# Mutants of an antibody Fv against a stress-response A/B barrel protein

The target is a stress-response A/B barrel domain-containing protein from Nautiliaceae, or possibly one domain of it.

Target sequence: MIKHVVIFKTQKNAPLNEFKKRIEDLKIYIKEIKSIEVGIDIRFDKNPSDFCVITKVENIKDLEIYATHPKHLEVIEFIKPYIKERCVVDYEK

Starting heavy and light chains, each numbered sequentially: VH: EVQLVESGGGLVQPKGSLKLSCAASGFTFSSYFMNWVRQAPGKGLEWVARISAGSDDPATYYADSVKDRFTISRDDSQSMLYLQMNNLKTEDTAMYYCVRAYVRYNGYYLIDKFDYWGQGTLVTVSA VL: DIQMTQSTSSLSASLGDRVTISCRASQDINNDLNWYQQKPDGTVKVLIYYASKLQSGVPSRFSGSGSGTDYSLTISNLEQEDIATYFCQQYWTFPFTFGGGTKLEIK

Computed backbone of the complex, before any changes:
């Protein structure tokens, strides 16, 4: 299993709850997603990010299918104008 | 080879309706975002509408000038793109192009380019 | 909406010249910009994507540059087949918008 974890900083006016809905709904369309979760920051520690996406897929091939899927690209187009920074880690579980 | 062939243009009166079609071949139609782009006589290019791919409920987007009057749709089983145009106005007079978008994200930036264009179909809205 | 301005609507040049076509966005578009060529017969093709990337099959005499709000298309060693109208187009946000076009003529 592969965990794909992405952490975002956004513009202040980003509609984070709408991001969460659209991203988590990708599971409906992309069968390779084993699980997907969006977390929105609630603590506001020193230098916090604004939200994260945790996606679980079977293997690297399925991660590529997820990454290039038209429904995923649709979501990227929606969120892109609000994103300031993106960090990613992919690890085996 | 990629081909996009528009049809359904013609002369129509104001407030009338027209449905444009685009037959696609030479690629996996269901995997590509599709667009309509128009060009009024002697004028520049104007993006009209986009439909995404990969589901039975693809997202659609419209220019403000056509919103609520035009409907973009696709039939992936027949590799067809459509534009239903209602309540037509004289300013809708244009050549309408069926356009394929190549969309890819490489982790750093989004590629979104109109990489294949049809020959166009002419719509004339005249009283 | 993001306005795309091509301040030069028409340009005359000689064969072999280097020409530069400018495009300005009304806000930062973060290199989400393409260049298209429309031939006199109406056919359209993409030349440059993501501000500076050359489309496969397009001659290397075409190049794109710029960032932020200011972008340029350069054609070096101008050839007869380069007679066309050139459009910039942003895809940073909907609605996608084109510049007004720059018609290139050979004198």

Every structure and binding effect here is a computed estimate, presumably reasonable but never measured.

1. The first mutation is heavy Leu110Lys, in CDR-H3, where the leucine rests against target Lys80. The mutant is a far poorer predicted binder than the starting design, which remains the baseline. It cannot be placed reliably on the target, perhaps because a greasy contact has become a positive charge beside another lysine.

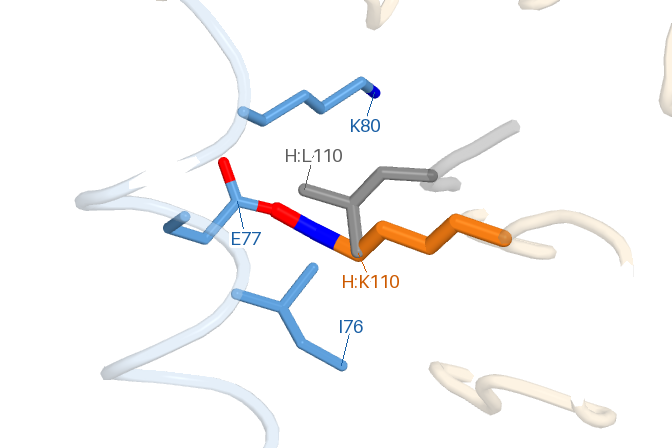
Heavy Leu110Lys near target Ile76, Glu77 and Lys80, with the old side chain gray, the new one orange and target residues blue. Throughout, dashed lines are the polar contacts of just the one model drawn; the text goes by what most predictions agree on, which may be fewer bonds.

2. Heavy Leu110Phe replaces the same leucine beside target Lys80. This mutant is a better predicted binder and becomes the baseline. The ring spans target Ile76, Glu77 and Lys80, while light Trp92 gains a backbone hydrogen bond to Lys80 and light Phe94 meets Glu77. A broader nonpolar face probably covers this stretch of helix more completely.

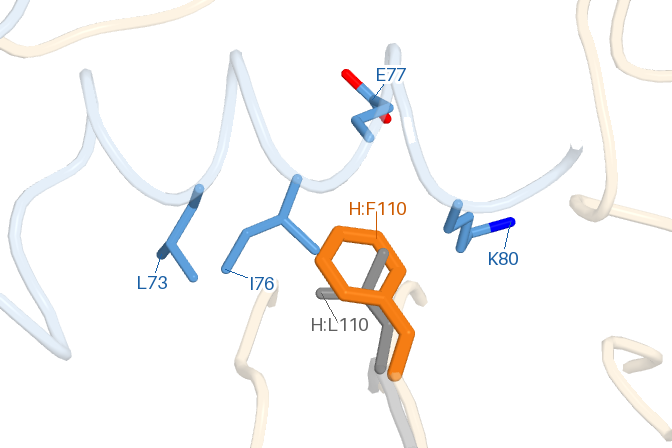
Heavy Leu110Phe with target Leu73, Ile76, Glu77 and Lys80.

3. In heavy Phe33His + Pro58Lys, the CDR-H1 phenylalanine lies against target Pro70, Leu73 and Glu74, and the CDR-H2 proline grazes Glu74. The result is a much poorer predicted binder, with no dependable docking. A more polar ring may suit that patch badly, or the loop may need its proline; the pair cannot be separated.

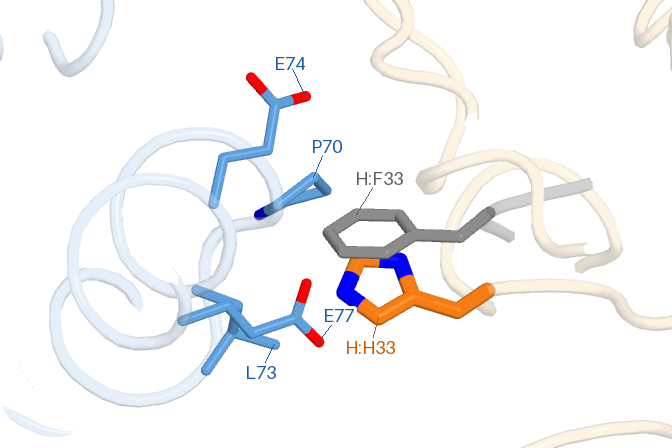
Heavy Phe33His with target Pro70, Leu73, Glu74 and Glu77.

4. Heavy Arg50Met alters a CDR-H2 arginine that forms a salt bridge with target Glu77. The mutant is a far poorer predicted binder, and its position on the target is uncertain. Methionine is long but uncharged, so the loss of the salt bridge is the likely cause.

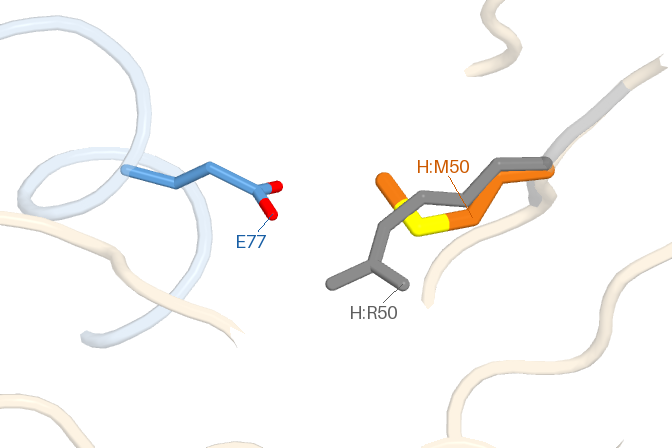
Heavy Arg50Met, overlaid on the earlier design's pose, with target Glu77.

5. Heavy Gly107Glu + Phe110Lys changes a CDR-H3 glycine that brushes target Arg86 and the ring covering Ile76, Glu77 and Lys80. Together they give a much poorer predicted binder without a trustworthy pose. Lysine at heavy 110 was already damaging alone and may suffice to explain this, leaving the glutamate's effect unknown.

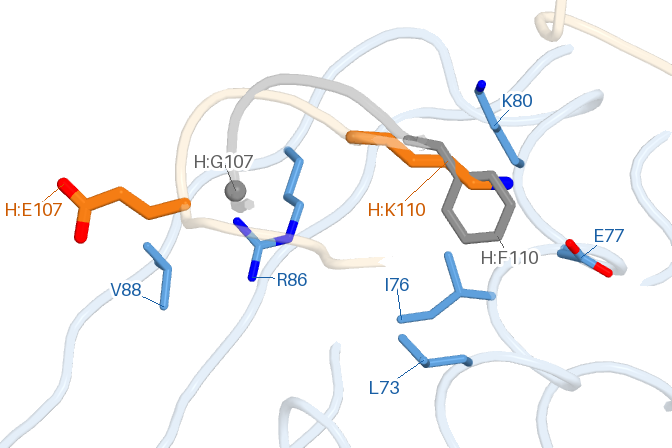
Heavy Gly107Glu + Phe110Lys with target residues including Ile76, Glu77, Lys80 and Arg86.

6. Heavy Ser52His replaces a CDR-H2 serine that sits against target Glu74 and hydrogen bonds to it. This is a far poorer predicted binder, for which no convincing complex emerges. Histidine can also form hydrogen bonds, but its ring is probably too bulky for the space.

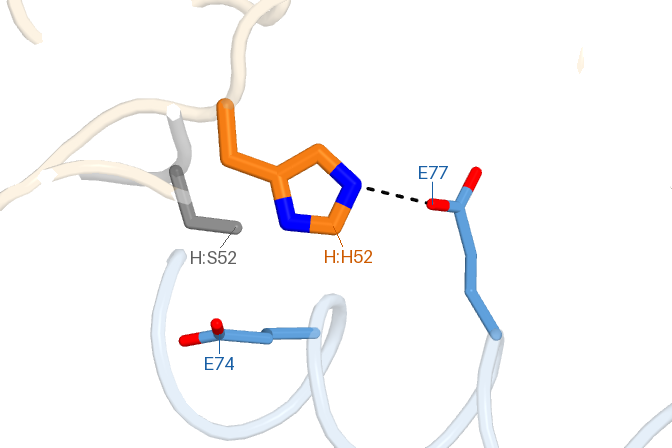
Heavy Ser52His with target Glu74 and Glu77.

7. Heavy Arg50Ile + Gly54Lys exchanges the partner of target Glu77 and a CDR-H2 glycine that lightly touches His69, Pro70 and Lys71. The double mutant is a much poorer predicted binder and docks unreliably. As with methionine, losing the arginine's salt bridge could account for this, so the lysine cannot be judged separately.

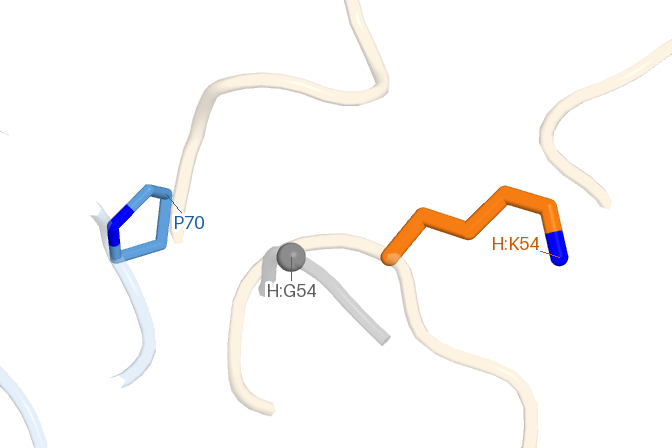
Heavy Gly54Lys, overlaid on the earlier design's pose, with target Pro70.

8. In heavy Phe33Leu + Ser55Asp, the phenylalanine contacts target Pro70, Leu73 and Glu74, while the CDR-H2 serine lies against Tyr29 and Lys71 and hydrogen bonds to the latter. A far poorer predicted binder results, with no well-defined placement. Both mutants lacking heavy Phe33 fare badly, which suggests that its ring matters, although each carries a second mutation.

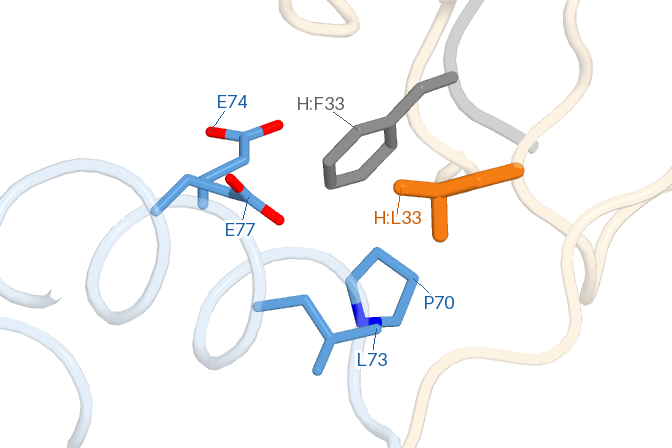
Heavy Phe33Leu with target Pro70, Leu73, Glu74 and Glu77.

9. Heavy Asp112Asn concerns a CDR-H3 aspartate whose negative charge lies close to that of target Glu77. The mutant is a better predicted binder and takes over as the baseline, keeping heavy Phe110. The asparagine hydrogen bonds to Glu77. An amide of nearly the same shape apparently turns a repulsion into an attraction.

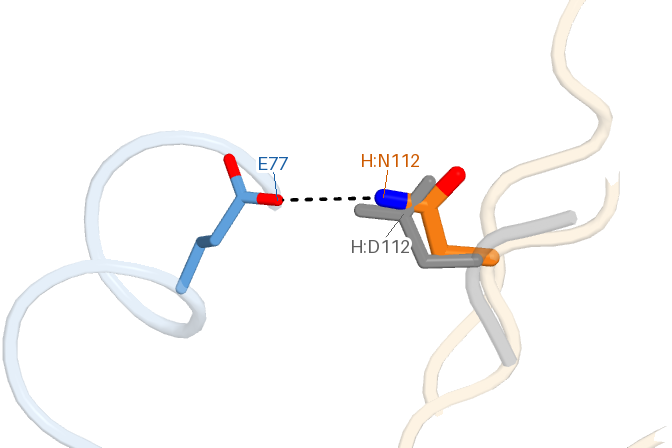
Heavy Asp112Asn with target Glu77.

10. Light Asp32Glu lengthens the CDR-L1 acid that forms a salt bridge with target Lys80. Predicted binding is about the same, and the baseline stands. The glutamate keeps the bridge and also rests along the lysine, but that added contact seems to bring little by itself.

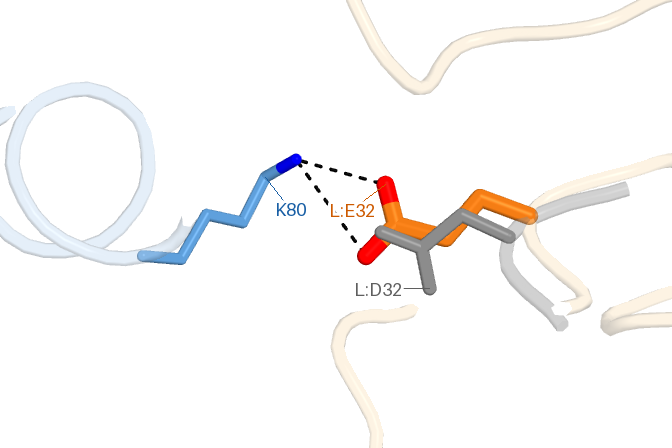
Light Asp32Glu with target Lys80.

11. Heavy Ser55Pro replaces the serine lying against target Tyr29 and Lys71. The mutant is a comparable predicted binder and is not kept. Proline makes no lasting contact, but heavy Asp56 now meets Tyr29, and both heavy Asp56 and Asp57 gain backbone hydrogen bonds to Lys71. These neighbors may make up for the serine.

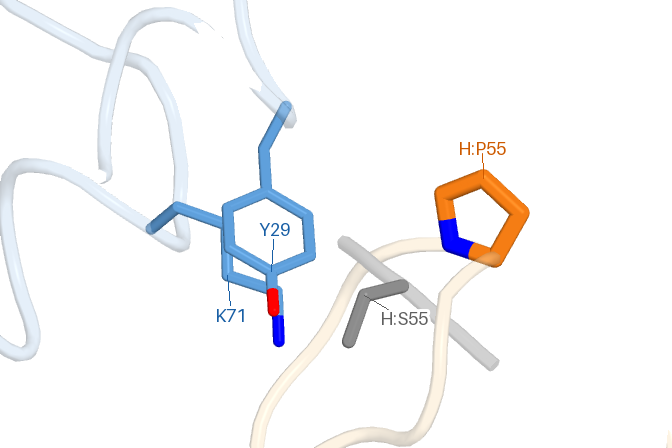
Heavy Ser55Pro with target Tyr29 and Lys71.

12. Heavy Asn112Lys puts a positive charge where the asparagine hydrogen bonds to target Glu77. This mutant is a far poorer predicted binder, and no secure pose is found. Opposite charge is evidently not enough: the longer side chain may crowd the site, or be repelled by target Lys80 or heavy Arg50.

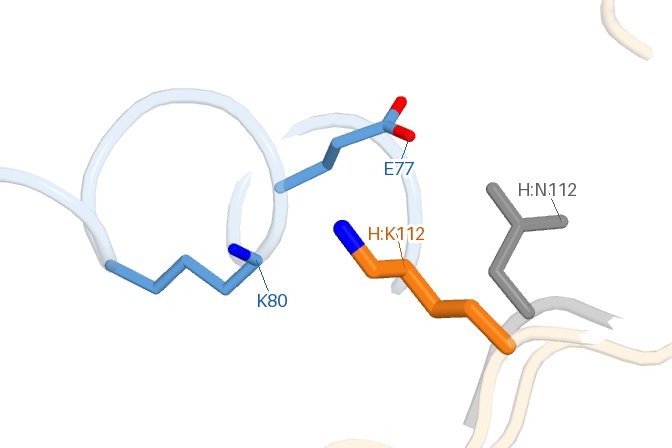
Heavy Asn112Lys with target Glu77 and Lys80.

13. The next mutant is heavy Tyr105Phe + light Asp32Glu. The CDR-H3 tyrosine lies against target Ile76 and Arg86 and hydrogen bonds to Arg86, while the aspartate pairs with Lys80. The combination is a better predicted binder, and both mutations enter the baseline. Phenylalanine keeps the ring contacts without the hydrogen bond, and glutamate again bridges to Lys80 and rests along it. The hydrogen bond from heavy Asn112 to Glu77 disappears, as does the backbone one between light Tyr91 and Lys80, so the contacts do not readily explain the gain. Since the glutamate alone changed little, the phenylalanine probably contributes, either independently or in concert with it.

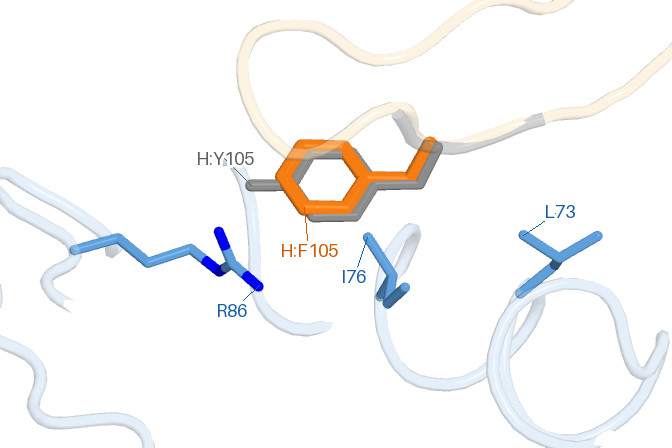
Heavy Tyr105Phe with target Leu73, Ile76 and Arg86.

14. Heavy Val103Leu enlarges a CDR-H3 residue that sits against target Leu73. The mutant is neither a better nor a poorer predicted binder, so valine stays. Leucine only skims Leu73 and Glu77, suggesting that its extra length is tolerated without improving the fit.

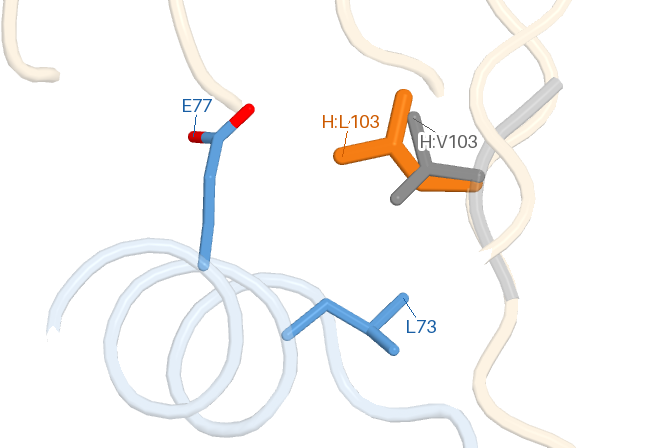
Heavy Val103Leu with target Leu73 and Glu77.

15. Heavy Asp56Ser removes a charge from a CDR-H2 position with no persistent target contact in the baseline. It yields an equivalent predicted binder and is set aside. The serine also stays clear of the target, which probably explains the indifference.

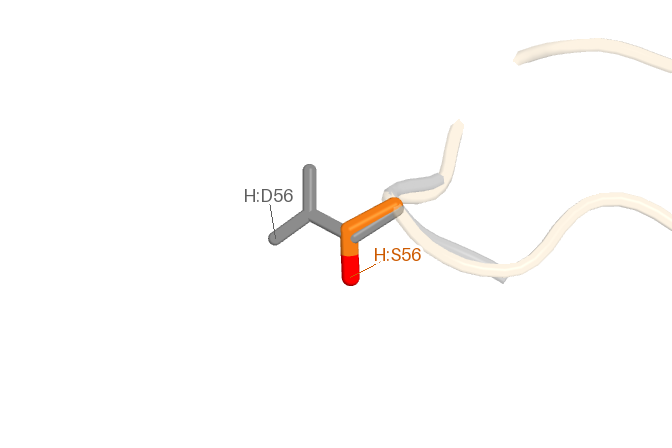
Heavy Asp56Ser, with no target residue near enough to be drawn.

16. Heavy Ser31Gly trims a CDR-H1 serine in marginal contact with target Pro70. Predicted binding hardly moves, and the baseline is retained. Glycine keeps the same faint contact, so the serine side chain seems to contribute little.

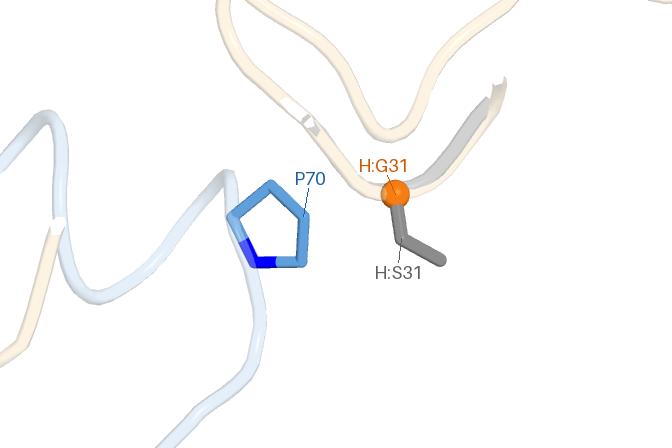
Heavy Ser31Gly with target Pro70.

17. Heavy Gly54Ser adds a small side chain where glycine grazes target His69, Pro70 and Lys71. The mutant is a similar predicted binder and is not adopted. The serine brushes only Pro70. Heavy Phe33 trades Glu74 for Leu73, heavy Ser55 loses Tyr29, heavy Ser52 gains a hydrogen bond to Glu74, and heavy Asp57 gains a backbone one to Lys71. These shifts may roughly cancel.

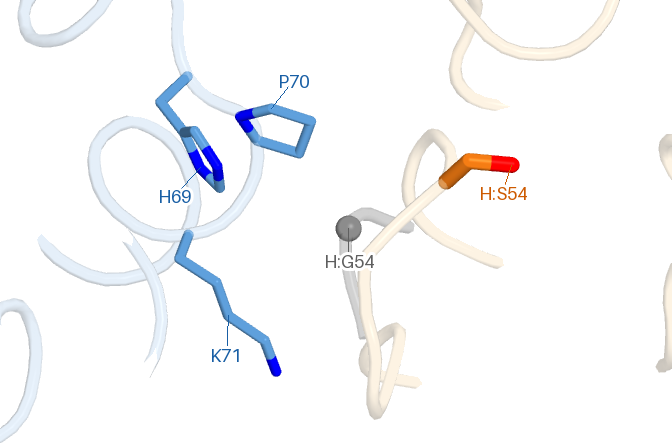
Heavy Gly54Ser with target His69, Pro70 and Lys71.

The best design is the thirteenth mutant, carrying heavy Tyr105Phe + Leu110Phe + Asp112Asn and light Asp32Glu. It is a far better predicted binder than the starting design, and its interface is modelled with confidence.

Final sequences: VH: EVQLVESGGGLVQPKGSLKLSCAASGFTFSSYFMNWVRQAPGKGLEWVARISAGSDDPATYYADSVKDRFTISRDDSQSMLYLQMNNLKTEDTAMYYCVRAYVRFNGYYFINKFDYWGQGTLVTVSA VL: DIQMTQSTSSLSASLGDRVTISCRASQDINNELNWYQQKPDGTVKVLIYYASKLQSGVPSRFSGSGSGTDYSLTISNLEQEDIATYFCQQYWTFPFTFGGGTKLEIK

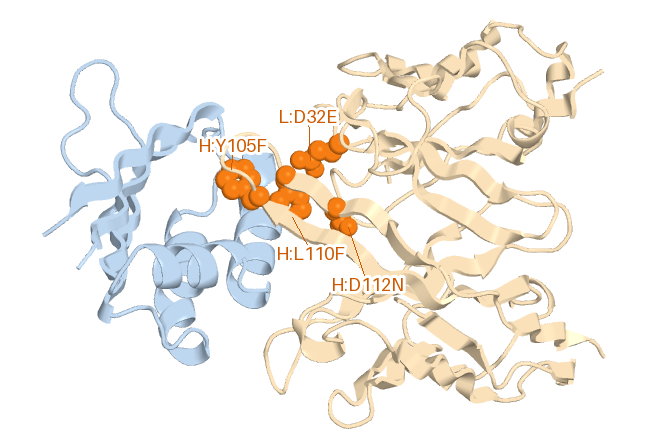
The final complex, with the target pale blue, the binder pale orange and the side chains that differ from the start as orange spheres.

The predictions favor a binder that covers the target's helical surface from Pro70 to Pro81 with nonpolar side chains and pairs with its charges. Phenylalanine is preferred at heavy 110, across target Ile76, Glu77 and Lys80. It also suits heavy 105, against Ile76 and Arg86, and probably heavy 33, against Pro70, although neither position was changed in isolation. Valine or leucine serves at heavy 103, beside target Leu73. Light Trp92 and Phe94, never varied, add contacts with target Lys80, Pro81 and Glu77, and heavy Gly107 makes a backbone hydrogen bond to Arg86.

Among the polar positions, the predictions favor arginine at heavy 50 for target Glu77, an acid at light 32 for target Lys80, a compact neutral amide at heavy 112, and a small serine at heavy 52 near target Glu74. The peripheral heavy positions 31, 54, 55 and 56 accept the modest substitutions tested singly, without predicted gain. The changes to avoid are lysine at heavy 110 or 112, a bulky residue such as histidine at heavy 52, loss of heavy Arg50 and, less certainly, loss of heavy Phe33.